The target, a universal stress protein from Actinomycetota: MGYRNVIVGTDGSETAELAVRHAAHLALAFGARLTIVTAFAPQPAAPTDIAEVPEDLKWRITDSAAADERAESAQRIAKELGVKDVRRRTSSGDPAAAIIDVAEDTGGDLIVVGSKGMASPSRFVLGSVPNKVSHHTPCDVMIVHTAS

The starting antibody Fv: VH: DVQLQESGPSLVKPSQTLSLTCSVTGDTSRIPKWSWIRKFPGNRLEYMGYVASSDYTYYNPSLKSRISITRDTSKNQYYLDLNSVTTEDTATYYCANNLRGYWGQGTLVTVSA VL: DIVLTQSPATLSVTPGNSVSLSCRASQSVHENLHWYQQKSHESPRLLIKYADERLSGIPSRFSGSGSGTDFTLSINSVETEDFGMYFCQQSLYQNQTFGGGTKLEIK

Computed backbone of the complex, before any changes:
Amino acid sequence: MGYRNVIVGTDGSETAELAVRHAAHLALAFGARLTIVTAFAPQPAAPTDIAEVPEDLKWRITDSAAADERAESAQRIAKELGVKDVRRRTSSGDPAAAIIDVAEDTGGDLIVVGSKGMASPSRFVLGSVPNKVSHHTPCDVMIVHTAS
Amino acid sequence: DVQLQESGPSLVKPSQTLSLTCSVTGDTSRIPKWSWIRKFPGNRLEYMGYVASSDYTYYNPSLKSRISITRDTSKNQYYLDLNSVTTEDTATYYCANNLRGYWGQGTLVTVSA
Amino acid sequence: DIVLTQSPATLSVTPGNSVSLSCRASQSVHENLHWYQQKSHESPRLLIKYADERLSGIPSRFSGSGSGTDFTLSINSVETEDFGMYFCQQSLYQNQTFGGGTKLEIK
């Protein structure tokens, strides 16, 4: 009939915010809960340059407090857009594992991920997170275009 | 509805391997991981680990390399092997997906000479 | 490992009265705290997940609250079937841990 619990991951980046906004609009359209997921490392590495850390490895430099803060910020955005039931979940491990674990544990029925880095002049393989999620997901996955 | 049943020996000698089977029935299409949890005398619960449908495993560091959790999807069965047991491994063993609220009935395993 | 300390260890109550059970985490688990009931000779029963989300089929007299390090399970108007053990459990880390339990018994 429709979705009841939409799952979306965030790392606090502008690209992740686009995915959060798309997921929020979907949750509004279905009258669904939105569950926002952040990943963290149990023992975070200390980077030399945060800006040079690849997106799929940013979780390795993130502690649970920073992850929760990013989820809380995304939660505020979703609430401002009008989603009434917004939950945040912080989970250890890489982002794809975190998203899948939260979907399993909460009964999520739609996972929303961004396409990440789909440049117009060439074909790209999906980024690490959407690729891993689509292979291991317990539910439907929507890949939204976040590159333009 | 999903149902779980543990099976295996109720008595194991020290230094042997404890082997248990979890048999799962019902619709498991949306239940992608299965855990083993044990309860010691004195009501202390310990999360032992899980195996996921992707064959990814997680093991509690306190069990070090003594533990193995595997599955046979054709039989819908999940297995616990705990090597080199001692009397301190005496417990009631449960298979579960605890955050979805599915638990087996539990099986008491006594480790005794 | 995250240590969960439950108090009191034993709580004696007359049916009809209300009680609160405490679970304190050694570090923040945010909302990743769950409550189970286990009666004699039974498997654990999940009551509350993520601090305050009561599972379907759990009586409304059970409620959960808290976040971070301090969590409470409340039982309003305790009934005779409520006596038994209660455990909290955190899932913030893959190495999930349980509290030592609170025994709820008849006064």

Numbering is sequential along each chain. Binder residues carry the prefix VH or VL, and unprefixed residues belong to the target. Every structure and outcome here reflects how a prediction model sees the interface; none is measured.

At the start, VH faces the acidic end of a helix, around E104 and D105. VL covers a basic cluster on the strands (R33, R87, R88 and R89) and reaches F40, P42, S64 and T90. Each variant is compared with the working design, the best so far, and its edits are dropped unless it takes that place.

## Variant 1

VH L99I in CDR-H3 and VL L92F in CDR-L3 are together predicted to impair binding severely. Originally, VH L99 rests against D105, and VL L92 against F40 and T90. The model cannot place the variant reliably, so its contacts are unknown. The branching of isoleucine or the bulk of phenylalanine may fit poorly.

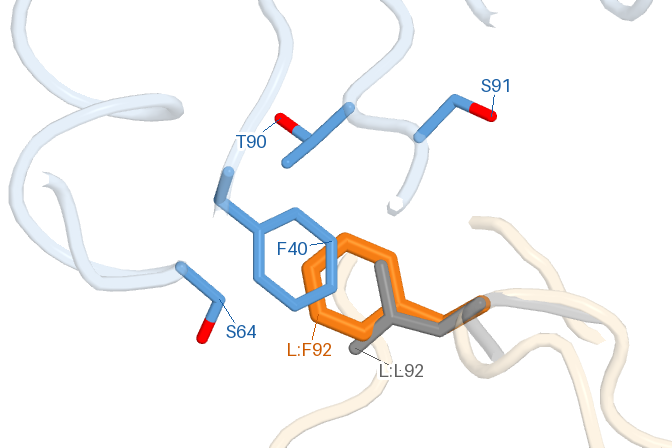
VL L92F laid onto the earlier pose, with the old side chain gray, the new one orange, and target residues F40, S64, T90 and S91 blue. The close-ups each come from a single predicted structure, whose polar contacts are dashed; only those that persist from model to model count as bonds in the text.

## Variant 2

VL Q94K, in CDR-L3, is predicted to improve binding and enters the working design. The glutamine only grazes S92, whereas the lysine forms a salt bridge with D101. As the sole edit it earns the credit, probably because its long, positive side chain complements the acidic helix.

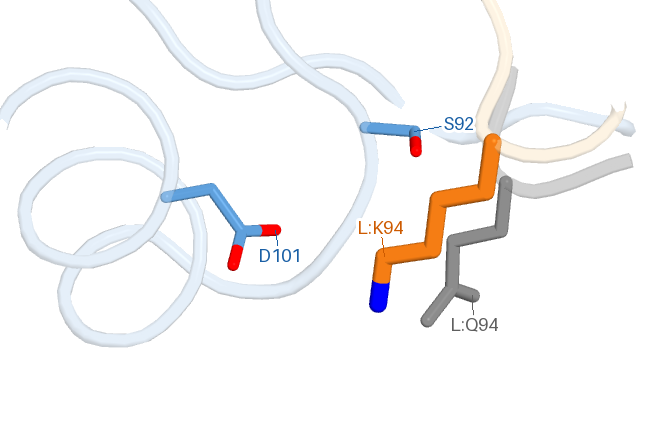
VL Q94K with target residues S92 and D101.

## Variant 3

With VH P32G in CDR-H1 and VL E31D in CDR-L1, the variant scores level with the working design. Glycine gives up most of the proline's contact with E104 and P138, and the shorter aspartate loses the salt bridge to R88. New interactions, including a bridge from VH K33 to D101, may compensate.

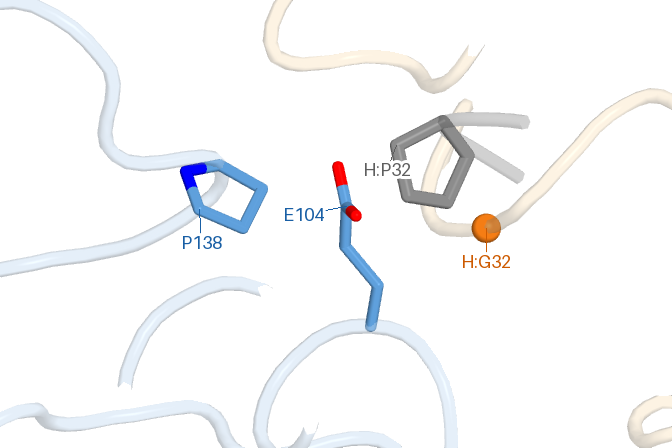
VH P32G with target residues E104 and P138.

## Variant 4

VL N32F in CDR-L1, paired with VL L92Y, is predicted to destabilize the complex greatly. Aromatic rings replace an asparagine that brushes R89 and T90 and the leucine beside F40. No dependable pose emerges. Both variants with a ring at VL 92 fare badly, which suggests limited room, although neither isolates that edit.

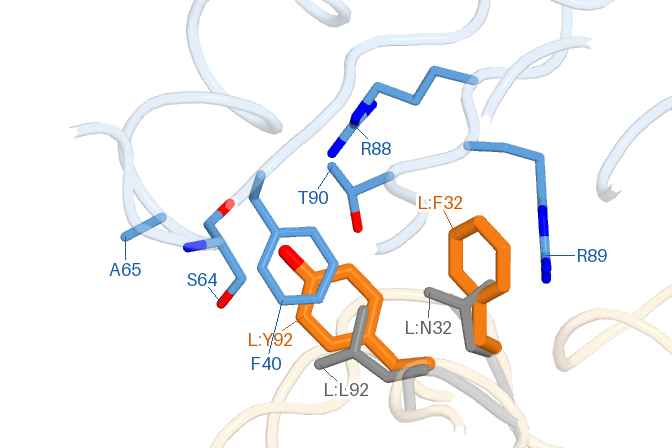
VL L92Y and VL N32F laid onto the earlier pose, with F40, S64, A65, R88, R89 and T90.

## Variant 5

VH Y56W in CDR-H2 and VL Q96R in CDR-L3 are predicted to stabilize the complex, and both are carried forward. Neither old residue has a persistent target contact. The tryptophan now lies against A97, I100 and H136 and hydrogen-bonds to H136, while the arginine forms salt bridges with D101 and D105. Nonpolar burial and charge pairing could each contribute.

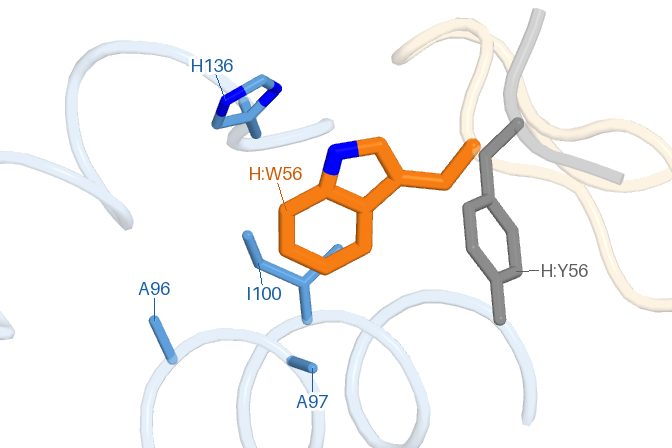
VH Y56W with target residues A96, A97, I100 and H136.

## Variant 6

Combining VL H30W in CDR-L1 with VL R96S gives a variant that scores below the working design. The tryptophan adds contact with A65 but loses the histidine's hydrogen bond to the S64 backbone. Serine gives up the arginine's bridges to D101 and D105, and VH K33 also loses its bridge to D101. Lost charge pairing is a plausible cause, though the tryptophan may share the blame.

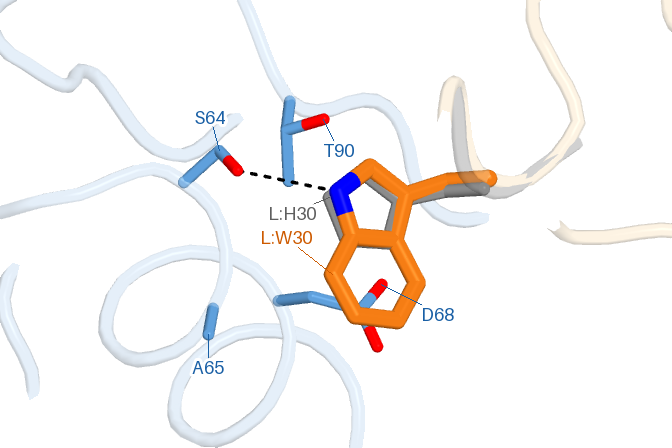
VL H30W with target residues S64, A65, D68 and T90.

## Variant 7

VH P32K and VL L92N make the Fv more likely to bind, by the model, and both join the working design. The lysine keeps contact with P138 and bonds to E104 through its backbone, which, unlike proline's, can donate a hydrogen bond. The asparagine stays against F40, as leucine does, and adds hydrogen bonds to S64 and T90 and a backbone pairing with S92. A small amide seems to suit these hydroxyl-rich surroundings, but the edits cannot be credited separately.

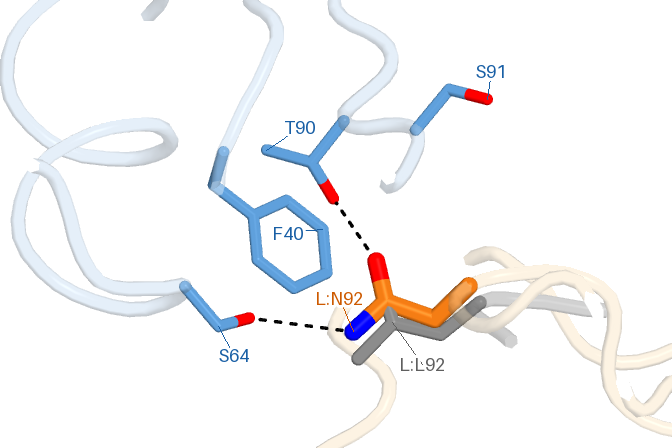
VL L92N with target residues F40, S64, T90 and S91.

## Variant 8

The pair VL E31W and VL K94T scores far below the working design. Tryptophan trades the glutamate's salt bridge, now with R89, for packing against R87. VL K94 has by now settled against S92, where threonine also bonds. Nearby, VL H30 and VL N32 lose their hydrogen bonds to S64 and T90. A disturbed CDR-L1 may explain the drop, as may the removal of a positive charge.

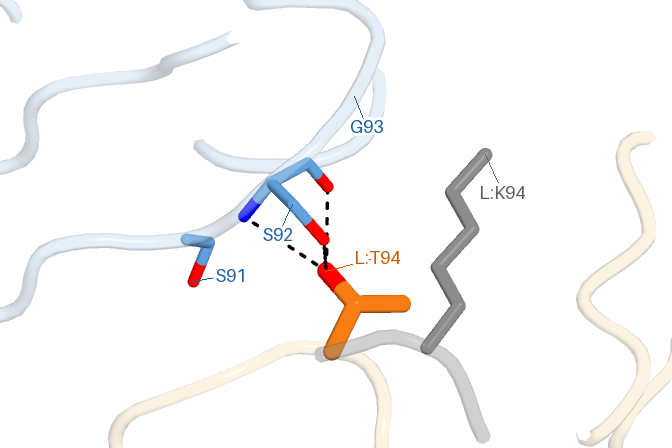
VL K94T with target residues S91, S92 and G93.

## Variant 9

VH I31M in CDR-H1 and VH S53P in CDR-H2 leave predicted binding about the same. Methionine, like isoleucine, only skims E104. Proline removes the serine's hydrogen bond to H136, which therefore appears dispensable.

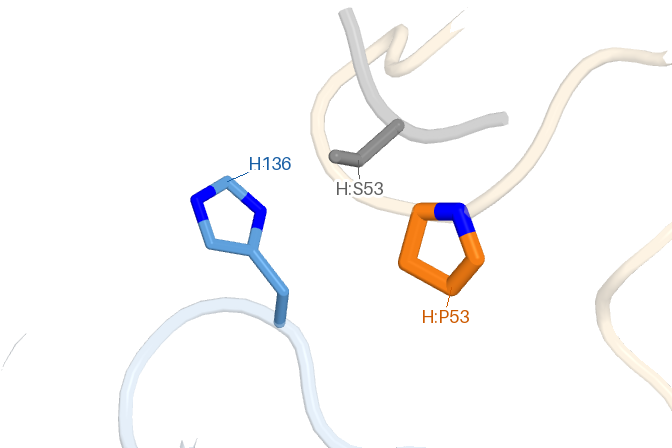
VH S53P with target residue H136.

## Variant 10

VH R100K in CDR-H3, together with VL N32Q, is predicted to impair binding. The lysine engages E104 more closely than the arginine does. The longer glutamine reaches R89 and bonds to the backbone of T90 instead of its side chain, while VH K33 loses its backbone bond to E104. These mixed changes do not clearly explain the result.

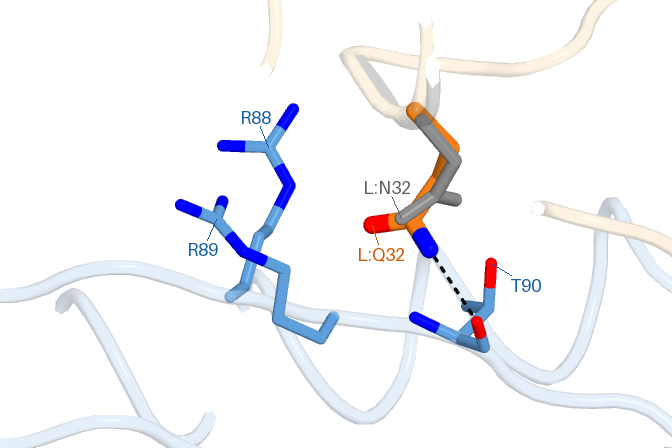
VL N32Q with target residues R88, R89 and T90.

## Variant 11

With VH R30Q in CDR-H1 and VH Y50N in CDR-H2, the modelled complex is about as stable as before. The arginine only brushes the loops around G108 and P138, and the tyrosine is marginal at D101. Their replacements touch even less, but there is apparently little to lose.

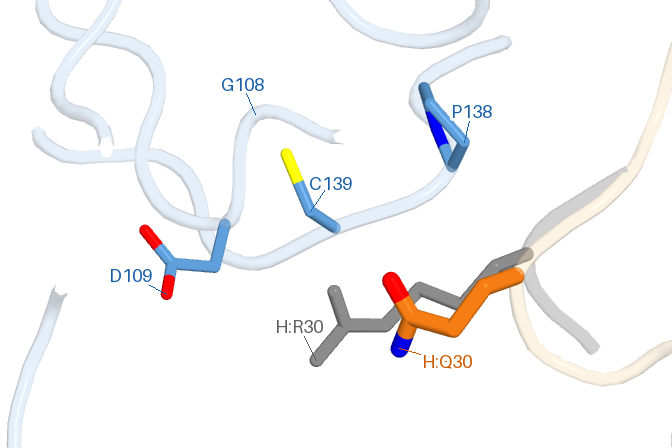
VH R30Q with target residues G108, D109, P138 and C139.

## Variant 12

VL N92D and VL Y93T, neighbours in CDR-L3, make the Fv much less likely to bind, by the model. Aspartate loses the asparagine's hydrogen bonds to S64, T90 and S92, and threonine loses the tyrosine's packing against F40 and P42. Aspartate matches asparagine in size, but its charged side chain cannot donate hydrogen bonds and is costly to bury. That may compound the loss of the ring.

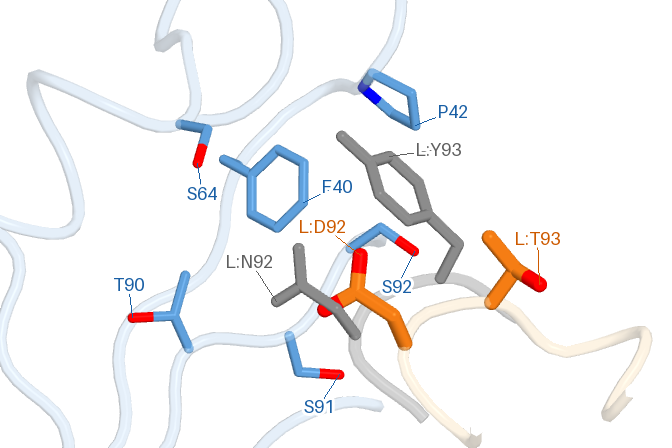
VL N92D and VL Y93T with target residues F40, P42, S64, T90, S91 and S92.

## Variant 13

VH K32N alone makes no appreciable difference to predicted binding. Asparagine preserves both the backbone bond to E104 and the contact with P138, suggesting that this position does not need a positive charge.

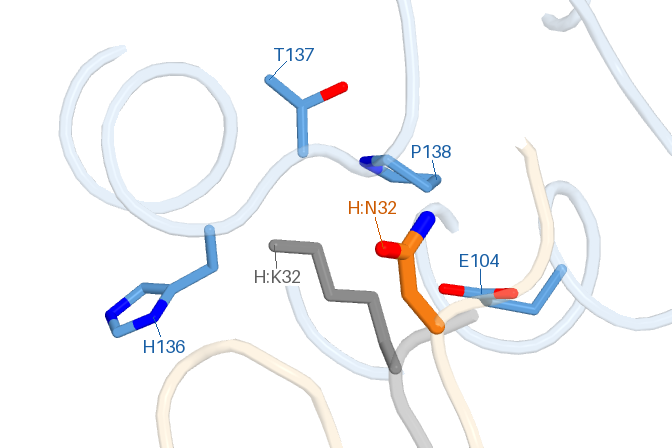
VH K32N with target residues E104, H136, T137 and P138.

## Variant 14

VH I31M returns with VH S53G, and the variant scores about even with the working design. Methionine again stays at the fringe of E104. Glycine, like proline before it, forfeits the bond to H136, further evidence that this bond matters little.

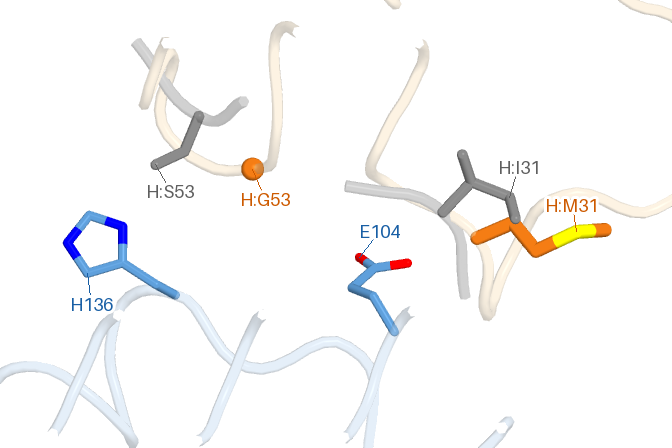
VH S53G and VH I31M with target residues E104 and H136.

## Variant 15

VL S28L in CDR-L1 and VL Y93V are predicted to destabilize the complex. Leucine remains peripheral near S64, and valine still meets F40 and P42. However, VL N92 loses its bonds to S64 and S92, and VL E31 approaches the like-charged D68. The tyrosine may help position its neighbour, although an effect of the leucine cannot be excluded.

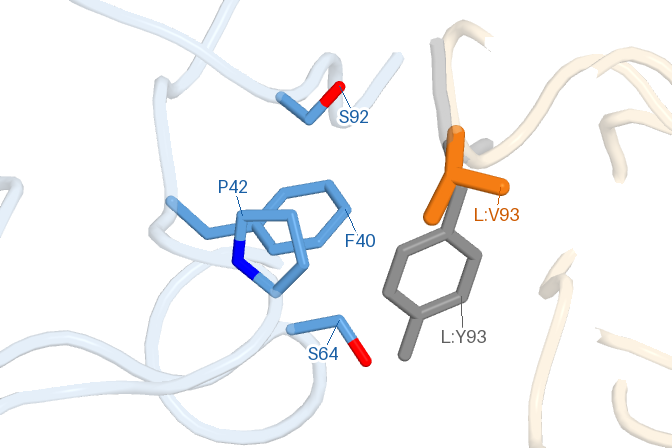
VL Y93V with target residues F40, P42, S64 and S92.

## Variant 16

VH Y50R leaves predicted binding essentially unchanged. A glancing contact with D101 becomes a salt bridge, while VH W56 loses its packing against K132. Because VH K33 already pairs with D101, another positive charge may add little.

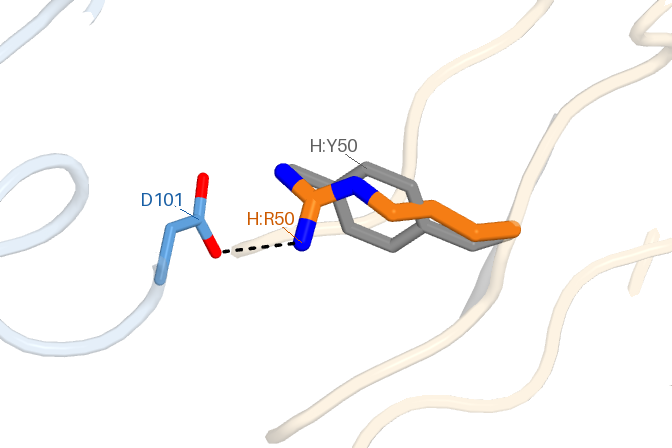
VH Y50R with target residue D101.

## The resulting design

The best design is variant 7, which scores far above the start and has a confidently predicted interface. It carries VH P32K, VH Y56W, VL L92N, VL Q94K and VL Q96R.

Its sequence: VH: DVQLQESGPSLVKPSQTLSLTCSVTGDTSRIKKWSWIRKFPGNRLEYMGYVASSDWTYYNPSLKSRISITRDTSKNQYYLDLNSVTTEDTATYYCANNLRGYWGQGTLVTVSA VL: DIVLTQSPATLSVTPGNSVSLSCRASQSVHENLHWYQQKSHESPRLLIKYADERLSGIPSRFSGSGSGTDFTLSINSVETEDFGMYFCQQSNYKNRTFGGGTKLEIK

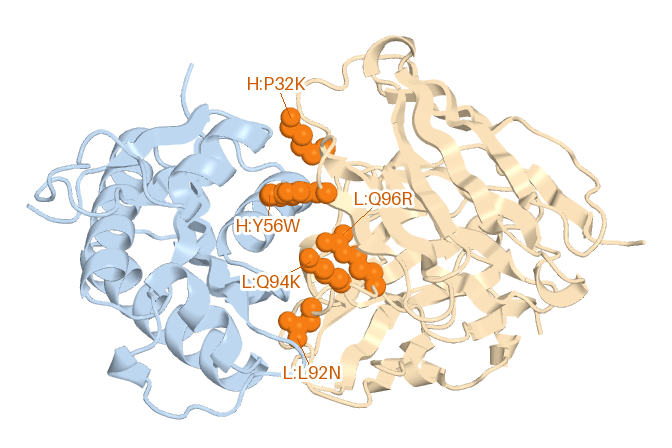
The final complex, with the target pale blue, the binder pale orange and the changed side chains as orange spheres.

## What this target wants

The predictions favor complementary charge across the site: VH K33 and VL R96 against the acidic helix bearing D101, E104 and D105, and VL E31 and VL E53 against the strand arginines. They also favor lysine at VL 94, the only gain traced to a single edit.

Aromatic side chains are favored at VH 56, where tryptophan covers A97, I100 and H136, and at VL 93, where tyrosine meets F40 and P42. Around S64, T90 and S92, the preference is for compact hydrogen-bonding residues: VL H30, VL N32 and VL N92. VH 32 accepts lysine or asparagine, both bonding through the backbone, while VH 30, 31, 50 and 53 tolerate the replacements tried.

Judging from paired edits, the predictions disfavor rings or a negative charge at VL 92, larger residues at VL 30 to 32, and small replacements at VL 93, 94 and 96.